Researcher: The target is large ribosomal subunit protein uL23, with this sequence: MEIIIKPVLTEKMTALTDKQRKVAFIVAKEANKIEIKKAVEAMYGVNVLAVNTQRYQGTAKSRYTKAGVISGRTNSFKKAIVTLAEGDSIDFFSNI

The starting minibinder is: SSKLIYAYNLILYVYEFLEFAKENDLEEEVKKKAYKFLAKAYGLLEELKEEYEKEEEEEEVERIFEFLEEVIEEFFDFAFKLLREIRRRKAAQ

The predicted pose of the binder on its target:
Amino acid sequence: MEIIIKPVLTEKMTALTDKQRKVAFIVAKEANKIEIKKAVEAMYGVNVLAVNTQRYQGTAKSRYTKAGVISGRTNSFKKAIVTLAEGDSIDFFSNI
Amino acid sequence: SSKLIYAYNLILYVYEFLEFAKENDLEEEVKKKAYKFLAKAYGLLEELKEEYEKEEEEEEVERIFEFLEEVIEEFFDFAFKLLREIRRRKAAQ
Repeated sequence: MEIIIKPVLTEKMTALTDKQRKVAFIVAKEANKIEIKKAVEAMYGVNVLAVNTQRYQGTAKSRYTKAGVISGRTNSFKKAIVTLAEGDSIDFFSNI
Repeated sequence: SSKLIYAYNLILYVYEFLEFAKENDLEEEVKKKAYKFLAKAYGLLEELKEEYEKEEEEEEVERIFEFLEEVIEEFFDFAFKLLREIRRRKAAQ
């Protein structure tokens, strides 16, 4: 099971990274905090001090097509905010 | 402004991915897709710069910025799916 799906890099989260050593990820919905901590530490070689998770419902979306309006909702997801030890940082594209 | 700096930093992530793709001899289609994301991001950055020069249209600046965030989100979805595939192949060796 892939636990770490992708980073969240909104303007708000980028500020948290710069100020507080916090990095956000979209994670598997069934993953718990212990699994997320281990996955991040193993993947990036960092020490994770804390994990906070939130479940998001998704955002309603509409788009226009020639057949009419299609309404729906974006996928629900789980967001994890990990707090790194001092001196640690994450390089998303380092040597794999 | 902070939004311009943020937009530029996101573009740098795409460049870092391109360097990674070159270093690992990834398929040409992967690099072409990354170049498409780069072109979209630069286009939106230029639009954002033009809106800041106009003094108004705070709503337009926010709309362009949200679209930029969507493009970068799509980029990271693509990039991380590829990274997971590469990791799986290496683990199987």

How does it sit?

Modeller: Every structure and outcome here comes from a prediction, and none is confirmed by experiment. The binder uses helices 1 and 3. Its Y13, F17, F20, F76, F80 and L83 cover a hydrophobic patch formed by target P7, L9, F92, F93 and I96. Binder Y6 lies along target L9 to E11, while salt bridges join binder K3 to target E11 and binder E73 to target K6.

Researcher: With that as the working design, what do the binder mutations F80→L and L83→F do?

Modeller: Predicted affinity decreases. On helix 3, F80 touches target I5, K6, P7 and F92, and L83 touches target F93 and I96. The variant cannot be placed reliably, so I can only infer that the ring's location matters.

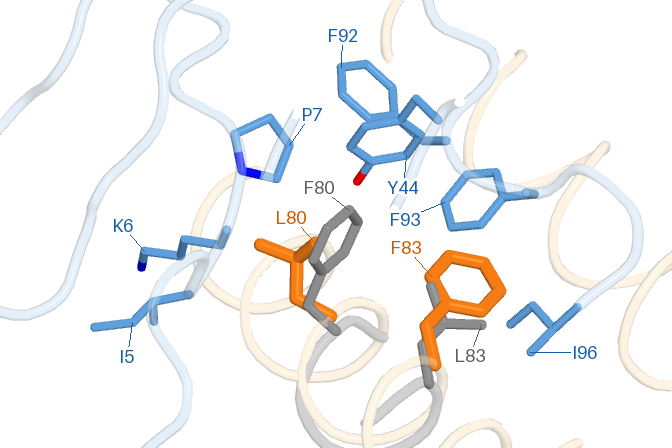
F80→L and L83→F overlaid on the earlier pose near target P7, F92 and F93, with old side chains gray, new ones orange and target residues blue. The close-ups each come from a single predicted structure, whose polar contacts are dashed; a bond that most other predictions lack is treated as absent in the text.

Researcher: And F76→Y with F80→P?

Modeller: This variant comes out behind in the prediction, with no dependable pose. F76 rests on target P7, L9 and F93, where a hydroxyl may be costly to bury, and proline could distort helix 3.

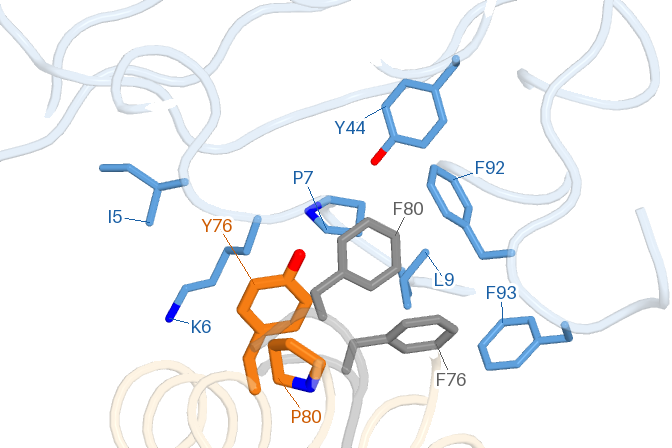
F76→Y and F80→P beside target P7, L9, F92 and F93.

Researcher: What about Y6→F and F20→M on helix 1?

Modeller: Predicted affinity increases greatly, making this the working design. F6 keeps target L9, T10 and E11 but gives up T14 and tyrosine's hydrogen bond to the L9 backbone. M20 meets target F93 and I96, as F20 did. Binder S2, I72 and F76 gain packing against target E11, L9 and F92, respectively. That suggests closer seating, though neither mutation can be credited alone.

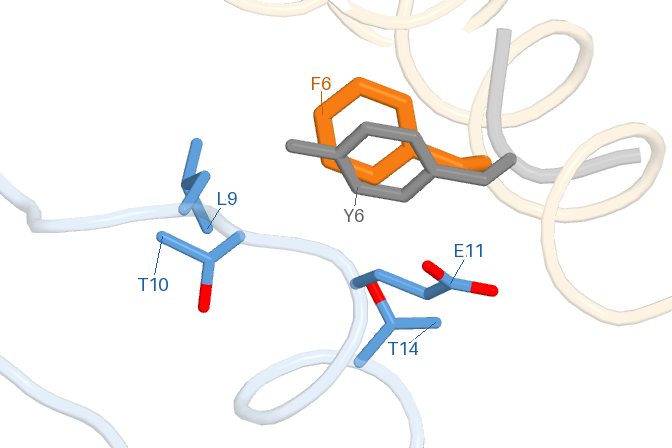
Y6→F beside target L9, T10, E11 and T14.

Researcher: From there, F6→L and A79→N?

Modeller: Predicted affinity is far lower, and the placement is uncertain. Leucine may cover target L9 to E11 less well than a ring, while asparagine puts a polar amide where helix 3 meets target F93.

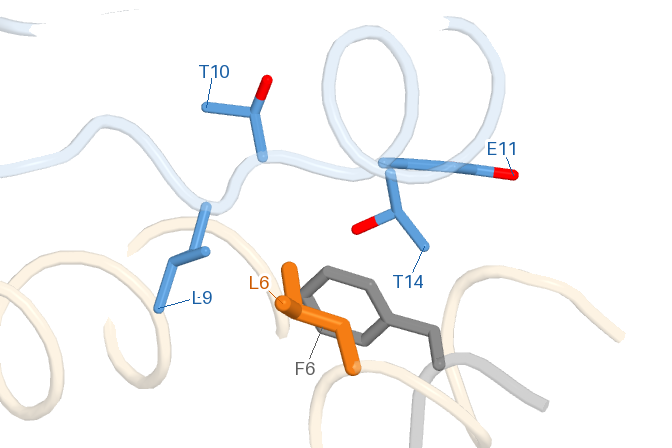
F6→L beside target L9, T10 and E11.

Researcher: How do Y13→L and F76→M fare?

Modeller: They come out behind in the prediction. Position 13 trades target L9 and F92 for F93, and position 76 keeps target P7 and L9 but loses F92 and F93. Although binder F80 gains target F93, removing both rings may leave the patch underfilled.

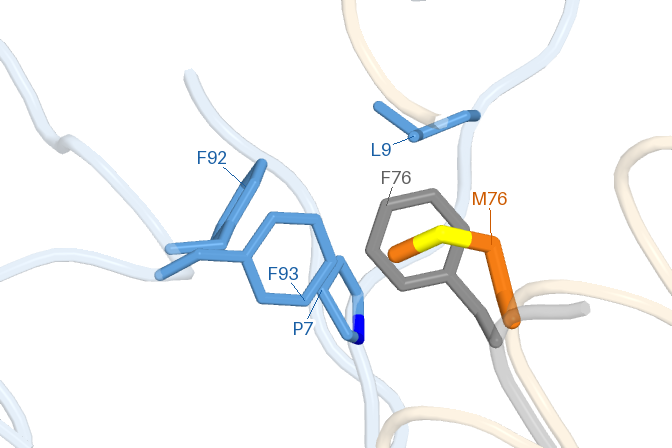
F76→M beside target P7, L9, F92 and F93.

Researcher: What happens with I5→N and E16→W?

Modeller: The variant is much less likely to bind, by the model. On helix 1, I5 only grazes target T14, and E16 sits near the like charge of target D91. Removing that repulsion might seem helpful, and without a trustworthy pose the contacts don't explain the loss.

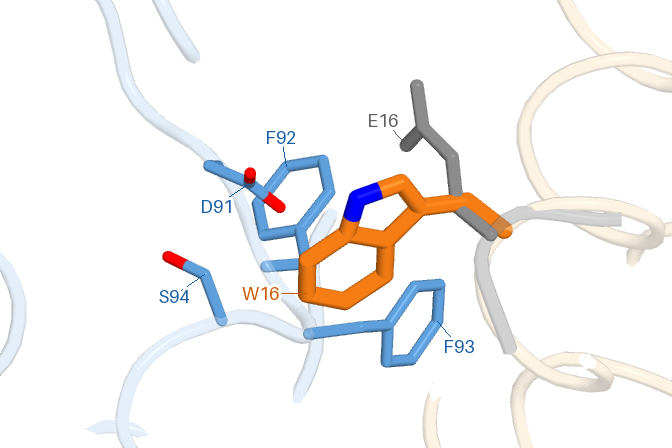
E16→W overlaid on the earlier pose near target D91, F92 and F93.

Researcher: And N9→R with F76→M?

Modeller: Predicted affinity is lower. N9, on helix 1, hardly reaches target T14, whereas arginine forms a salt bridge with target D18. Binder R84 also gains a bridge to target E2, and binder F80 reaches target F93. However, M76 loses target F92, which may outweigh those gains.

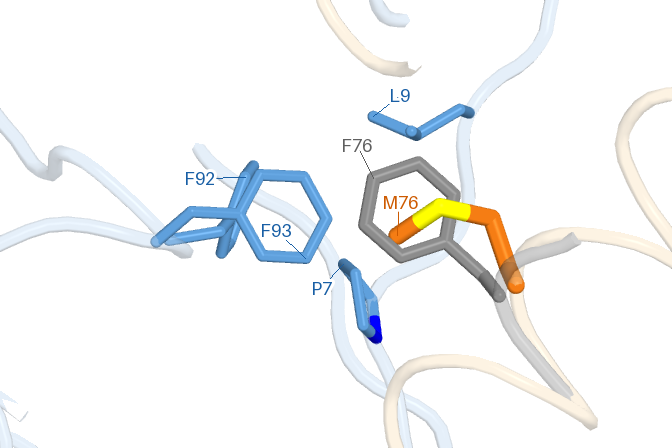
F76→M among target P7, L9, F92 and F93.

Researcher: What about K3→H, F76→M and A79→M?

Modeller: Predicted affinity decreases sharply, and no clear pose emerges. Mostly neutral histidine would weaken the salt bridge from K3 to target E11. The methionines replace a ring on the hydrophobic patch and a small alanine against target F93, where room may be limited.

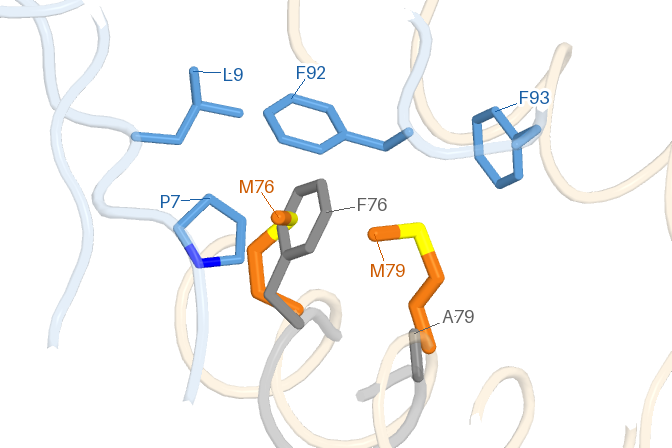
F76→M and A79→M beside target P7, L9, F92 and F93.

Researcher: E73→T and F80→V?

Modeller: The pair comes out far behind in the prediction. The new contacts are uncertain, but threonine cannot keep the salt bridge to target K6, and valine offers target K6, P7 and F92 less surface than F80 does.

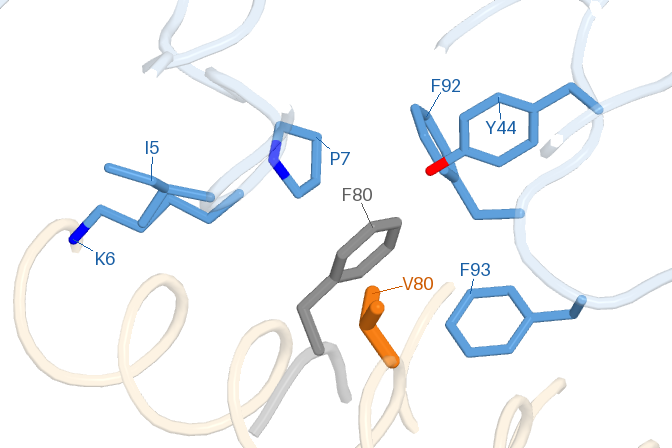
F80→V beside target K6, P7 and F92.

Researcher: How about F6→R, D77→W and R84→Y?

Modeller: Binding is far less likely, by the model, which finds no convincing arrangement. The variant removes the ring against target L9, the acid paired with target K6, and the arginine that hydrogen-bonds to the backbone of target I5. Any of these could matter.

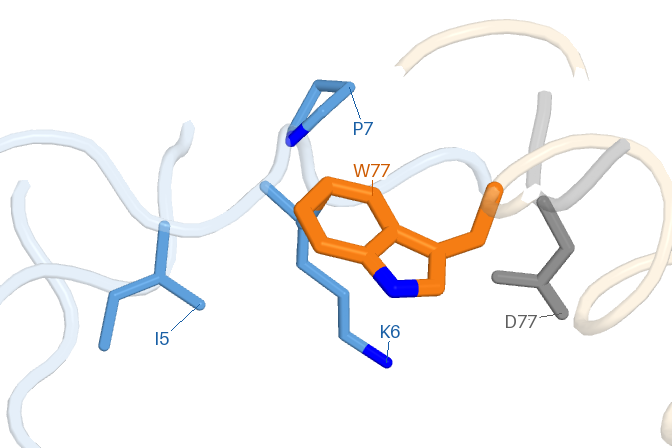
D77→W beside target I5, K6 and P7.

Researcher: What do N9→R, F65→V and D77→E do?

Modeller: Predicted affinity is higher, and all three enter the working design. R9 lies against target T14 and bridges to target D18. On helix 3, V65 largely withdraws from target E11, E77 keeps the salt bridge to target K6, and E69 gains target T10 and a hydrogen bond to the target E11 backbone. The D18 bridge also appears in the losing variant with F76→M, so the accompanying mutations seem to matter.

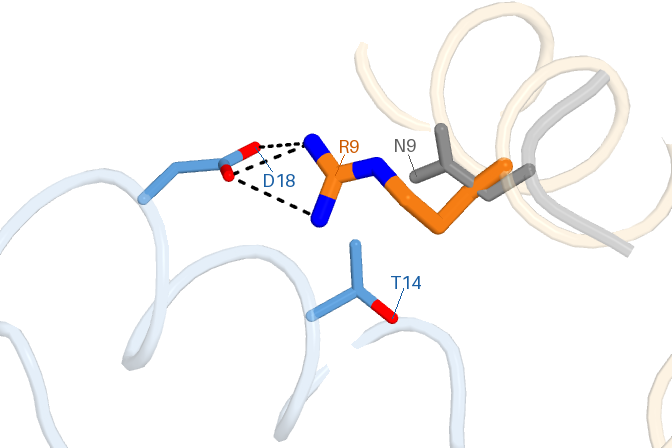
N9→R beside target T14 and D18.

Researcher: On that background, E69→V and F80→A?

Modeller: Predicted affinity decreases steeply. V69 touches target L9 and T10 but loses the backbone hydrogen bond to target E11. A80 abandons target K6, P7 and F92 and merely brushes I5. Binder L10 and E73 pick up target L9 while binder S2, K3 and F6 lose contacts, suggesting that the interface shifts.

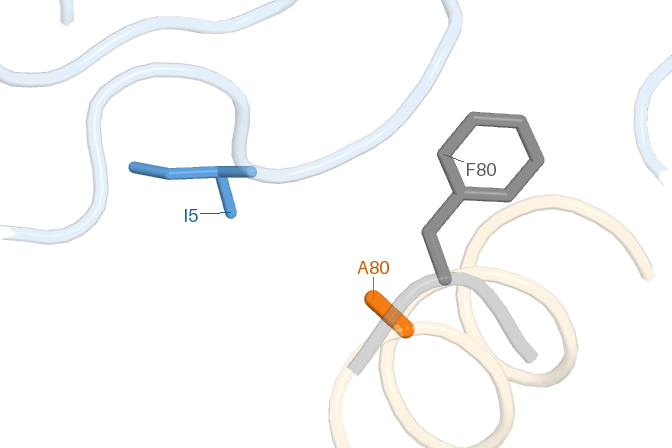
F80→A near target I5, with the old binder overlaid on the new pose.

Researcher: And S2→A, E73→K and F80→M?

Modeller: This one is less likely to bind, by the model. Alanine lacks the hydroxyl that bonds helix 1 to target E11. K73 replaces the salt bridge to target K6 with a like charge, and M80 keeps target P7 and F92 but loses K6. A looser hold on that lysine is a plausible cause.

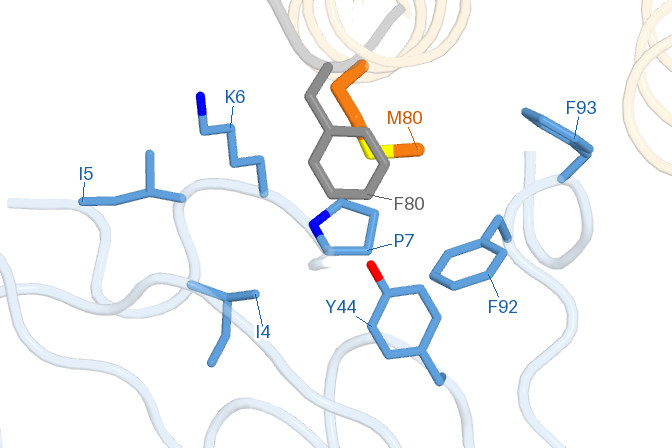
F80→M beside target K6, P7 and F92.

Researcher: What about R9→Y with V65→R?

Modeller: Predicted affinity is much lower, with the pose unresolved. Tyrosine cannot reproduce arginine's charge pairing with target D18. V65 scarcely reaches target E11, and what arginine does there is unclear.

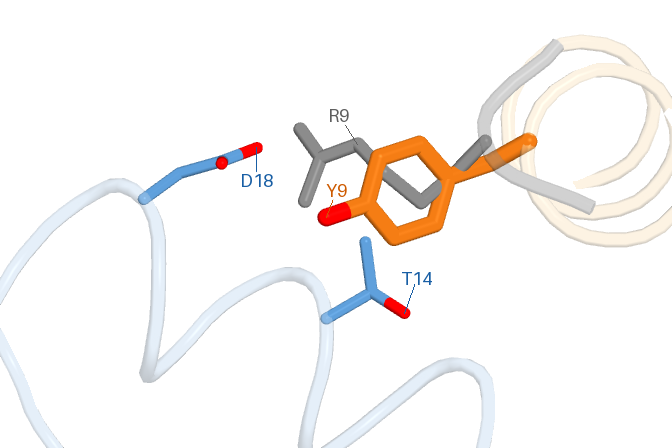
R9→Y beside target T14 and D18.

Researcher: And R9→A with E77→L?

Modeller: That variant comes out far behind in the prediction. It has no reliable placement, but it removes the charges facing target D18 and K6, which suggests that one or both salt bridges help position the binder.

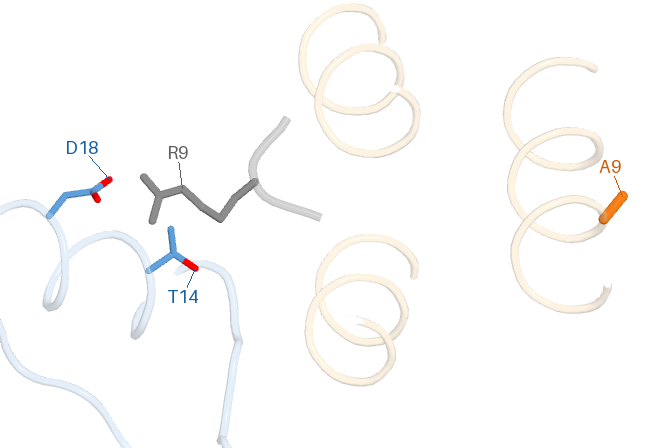
R9→A overlaid on the earlier pose near target T14 and D18.

Researcher: How do M20→Q, A79→K and L83→F fare?

Modeller: There is a large decrease in predicted affinity, and the binder's position is uncertain. All three original residues touch target F93, and M20 and L83 also meet target I96. An amide, a charge and a bulkier ring together probably fit that nonpolar surface poorly.

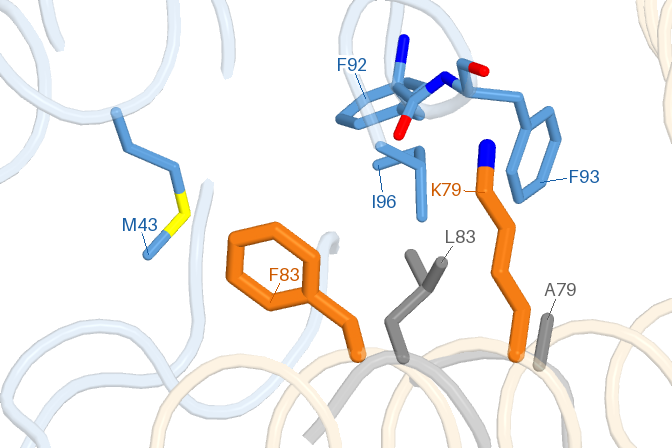
A79→K and L83→F overlaid on the earlier pose near target M43, F92, F93 and I96.

Researcher: F6→R and Y13→F?

Modeller: By the model, binding is much less likely, and no pose is dependable. Y13, against target L9 and F92, loses only its hydroxyl, whereas the ring along target L9 to E11 becomes a flexible cation. Both variants with F6→R fare badly, though neither isolates it.

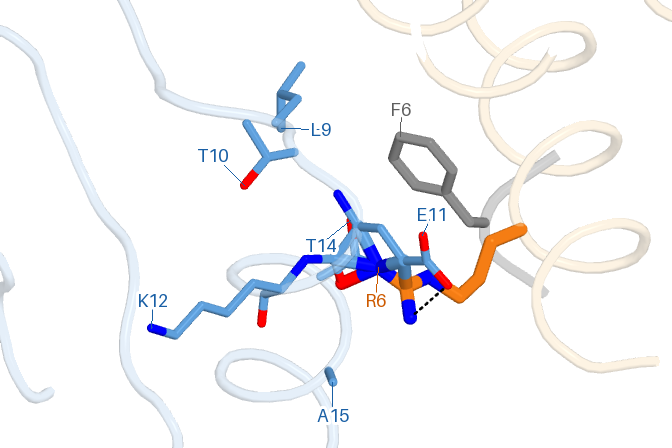
F6→R beside target L9, T10, E11 and T14.

Researcher: What about I72→A and F76→M?

Modeller: Predicted affinity increases, and both join the working design. A72 still touches target L9, while M76 keeps target P7 and F92 and releases L9 and F93. Binder L10 now reaches target L9, and binder Y13 gains target F93. Trimming these helix 3 neighbours together may let helix 1 settle closer. The earlier variants with F76→M, which all lose, retain I72, but they carry other differences too.

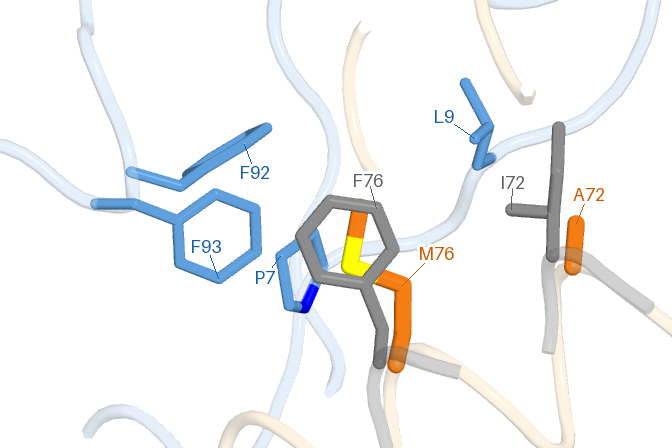
I72→A and F76→M beside target P7, L9, F92 and F93.

Researcher: And R9→K, Y13→S and A72→V?

Modeller: Predicted affinity is far lower. K9 preserves the contacts with target T14 and D18, and V72 still meets target L9. But S13 loses target L9 and F92 and only skims F93, and binder L10 leaves target L9. The missing ring is the likeliest cause.

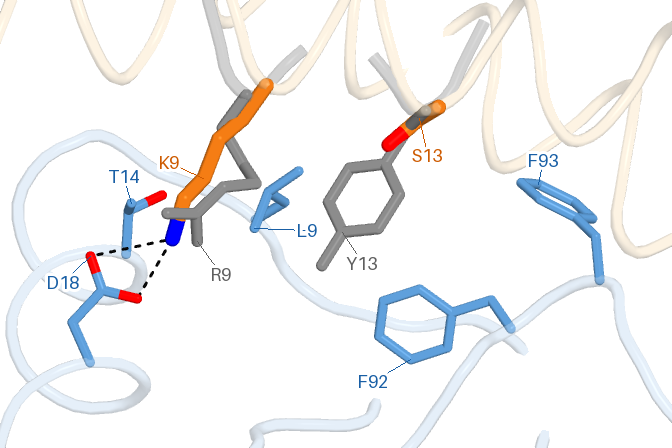
R9→K and Y13→S beside target L9, T14, D18, F92 and F93.

Researcher: Which design is best overall?

Modeller: The one carrying Y6→F, N9→R, F20→M, F65→V, I72→A, F76→M and D77→E. Its interface is confidently modelled, and its predicted affinity is far higher than the starting design's. Its sequence is: SSKLIFAYRLILYVYEFLEMAKENDLEEEVKKKAYKFLAKAYGLLEELKEEYEKEEEEEEVERIVEFLEEVAEEFMEFAFKLLREIRRRKAAQ

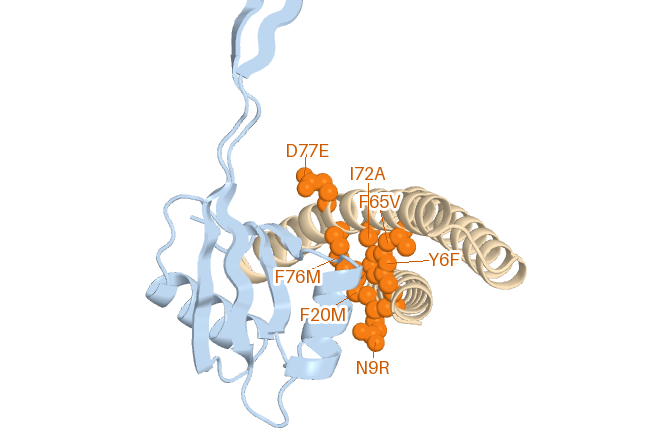
The final complex, with the target pale blue, the binder pale orange and side chains that differ from the start as orange spheres.

Researcher: So what does this target want from a binder?

Modeller: The predictions favor close nonpolar cover over target P7, L9, F92, F93 and I96. On the binder, that means aromatic rings at 6, 13 and 80, methionine at 20, leucine at 83 and a small alanine at 79. Methionine at 76 is favored only in the combination that includes alanine at 72.

Around that core, they favor complementary charges: acids at binder 73 and 77 for target K6, and bases at binder 3 and 9 for target E11 and D18. Binder E69 and R84 add hydrogen bonds to the target backbone.

They disfavor shrinking those three rings, putting charges or amides against the hydrophobic patch, and removing the salt bridges. Because every variant combines mutations, each single-position preference remains an inference.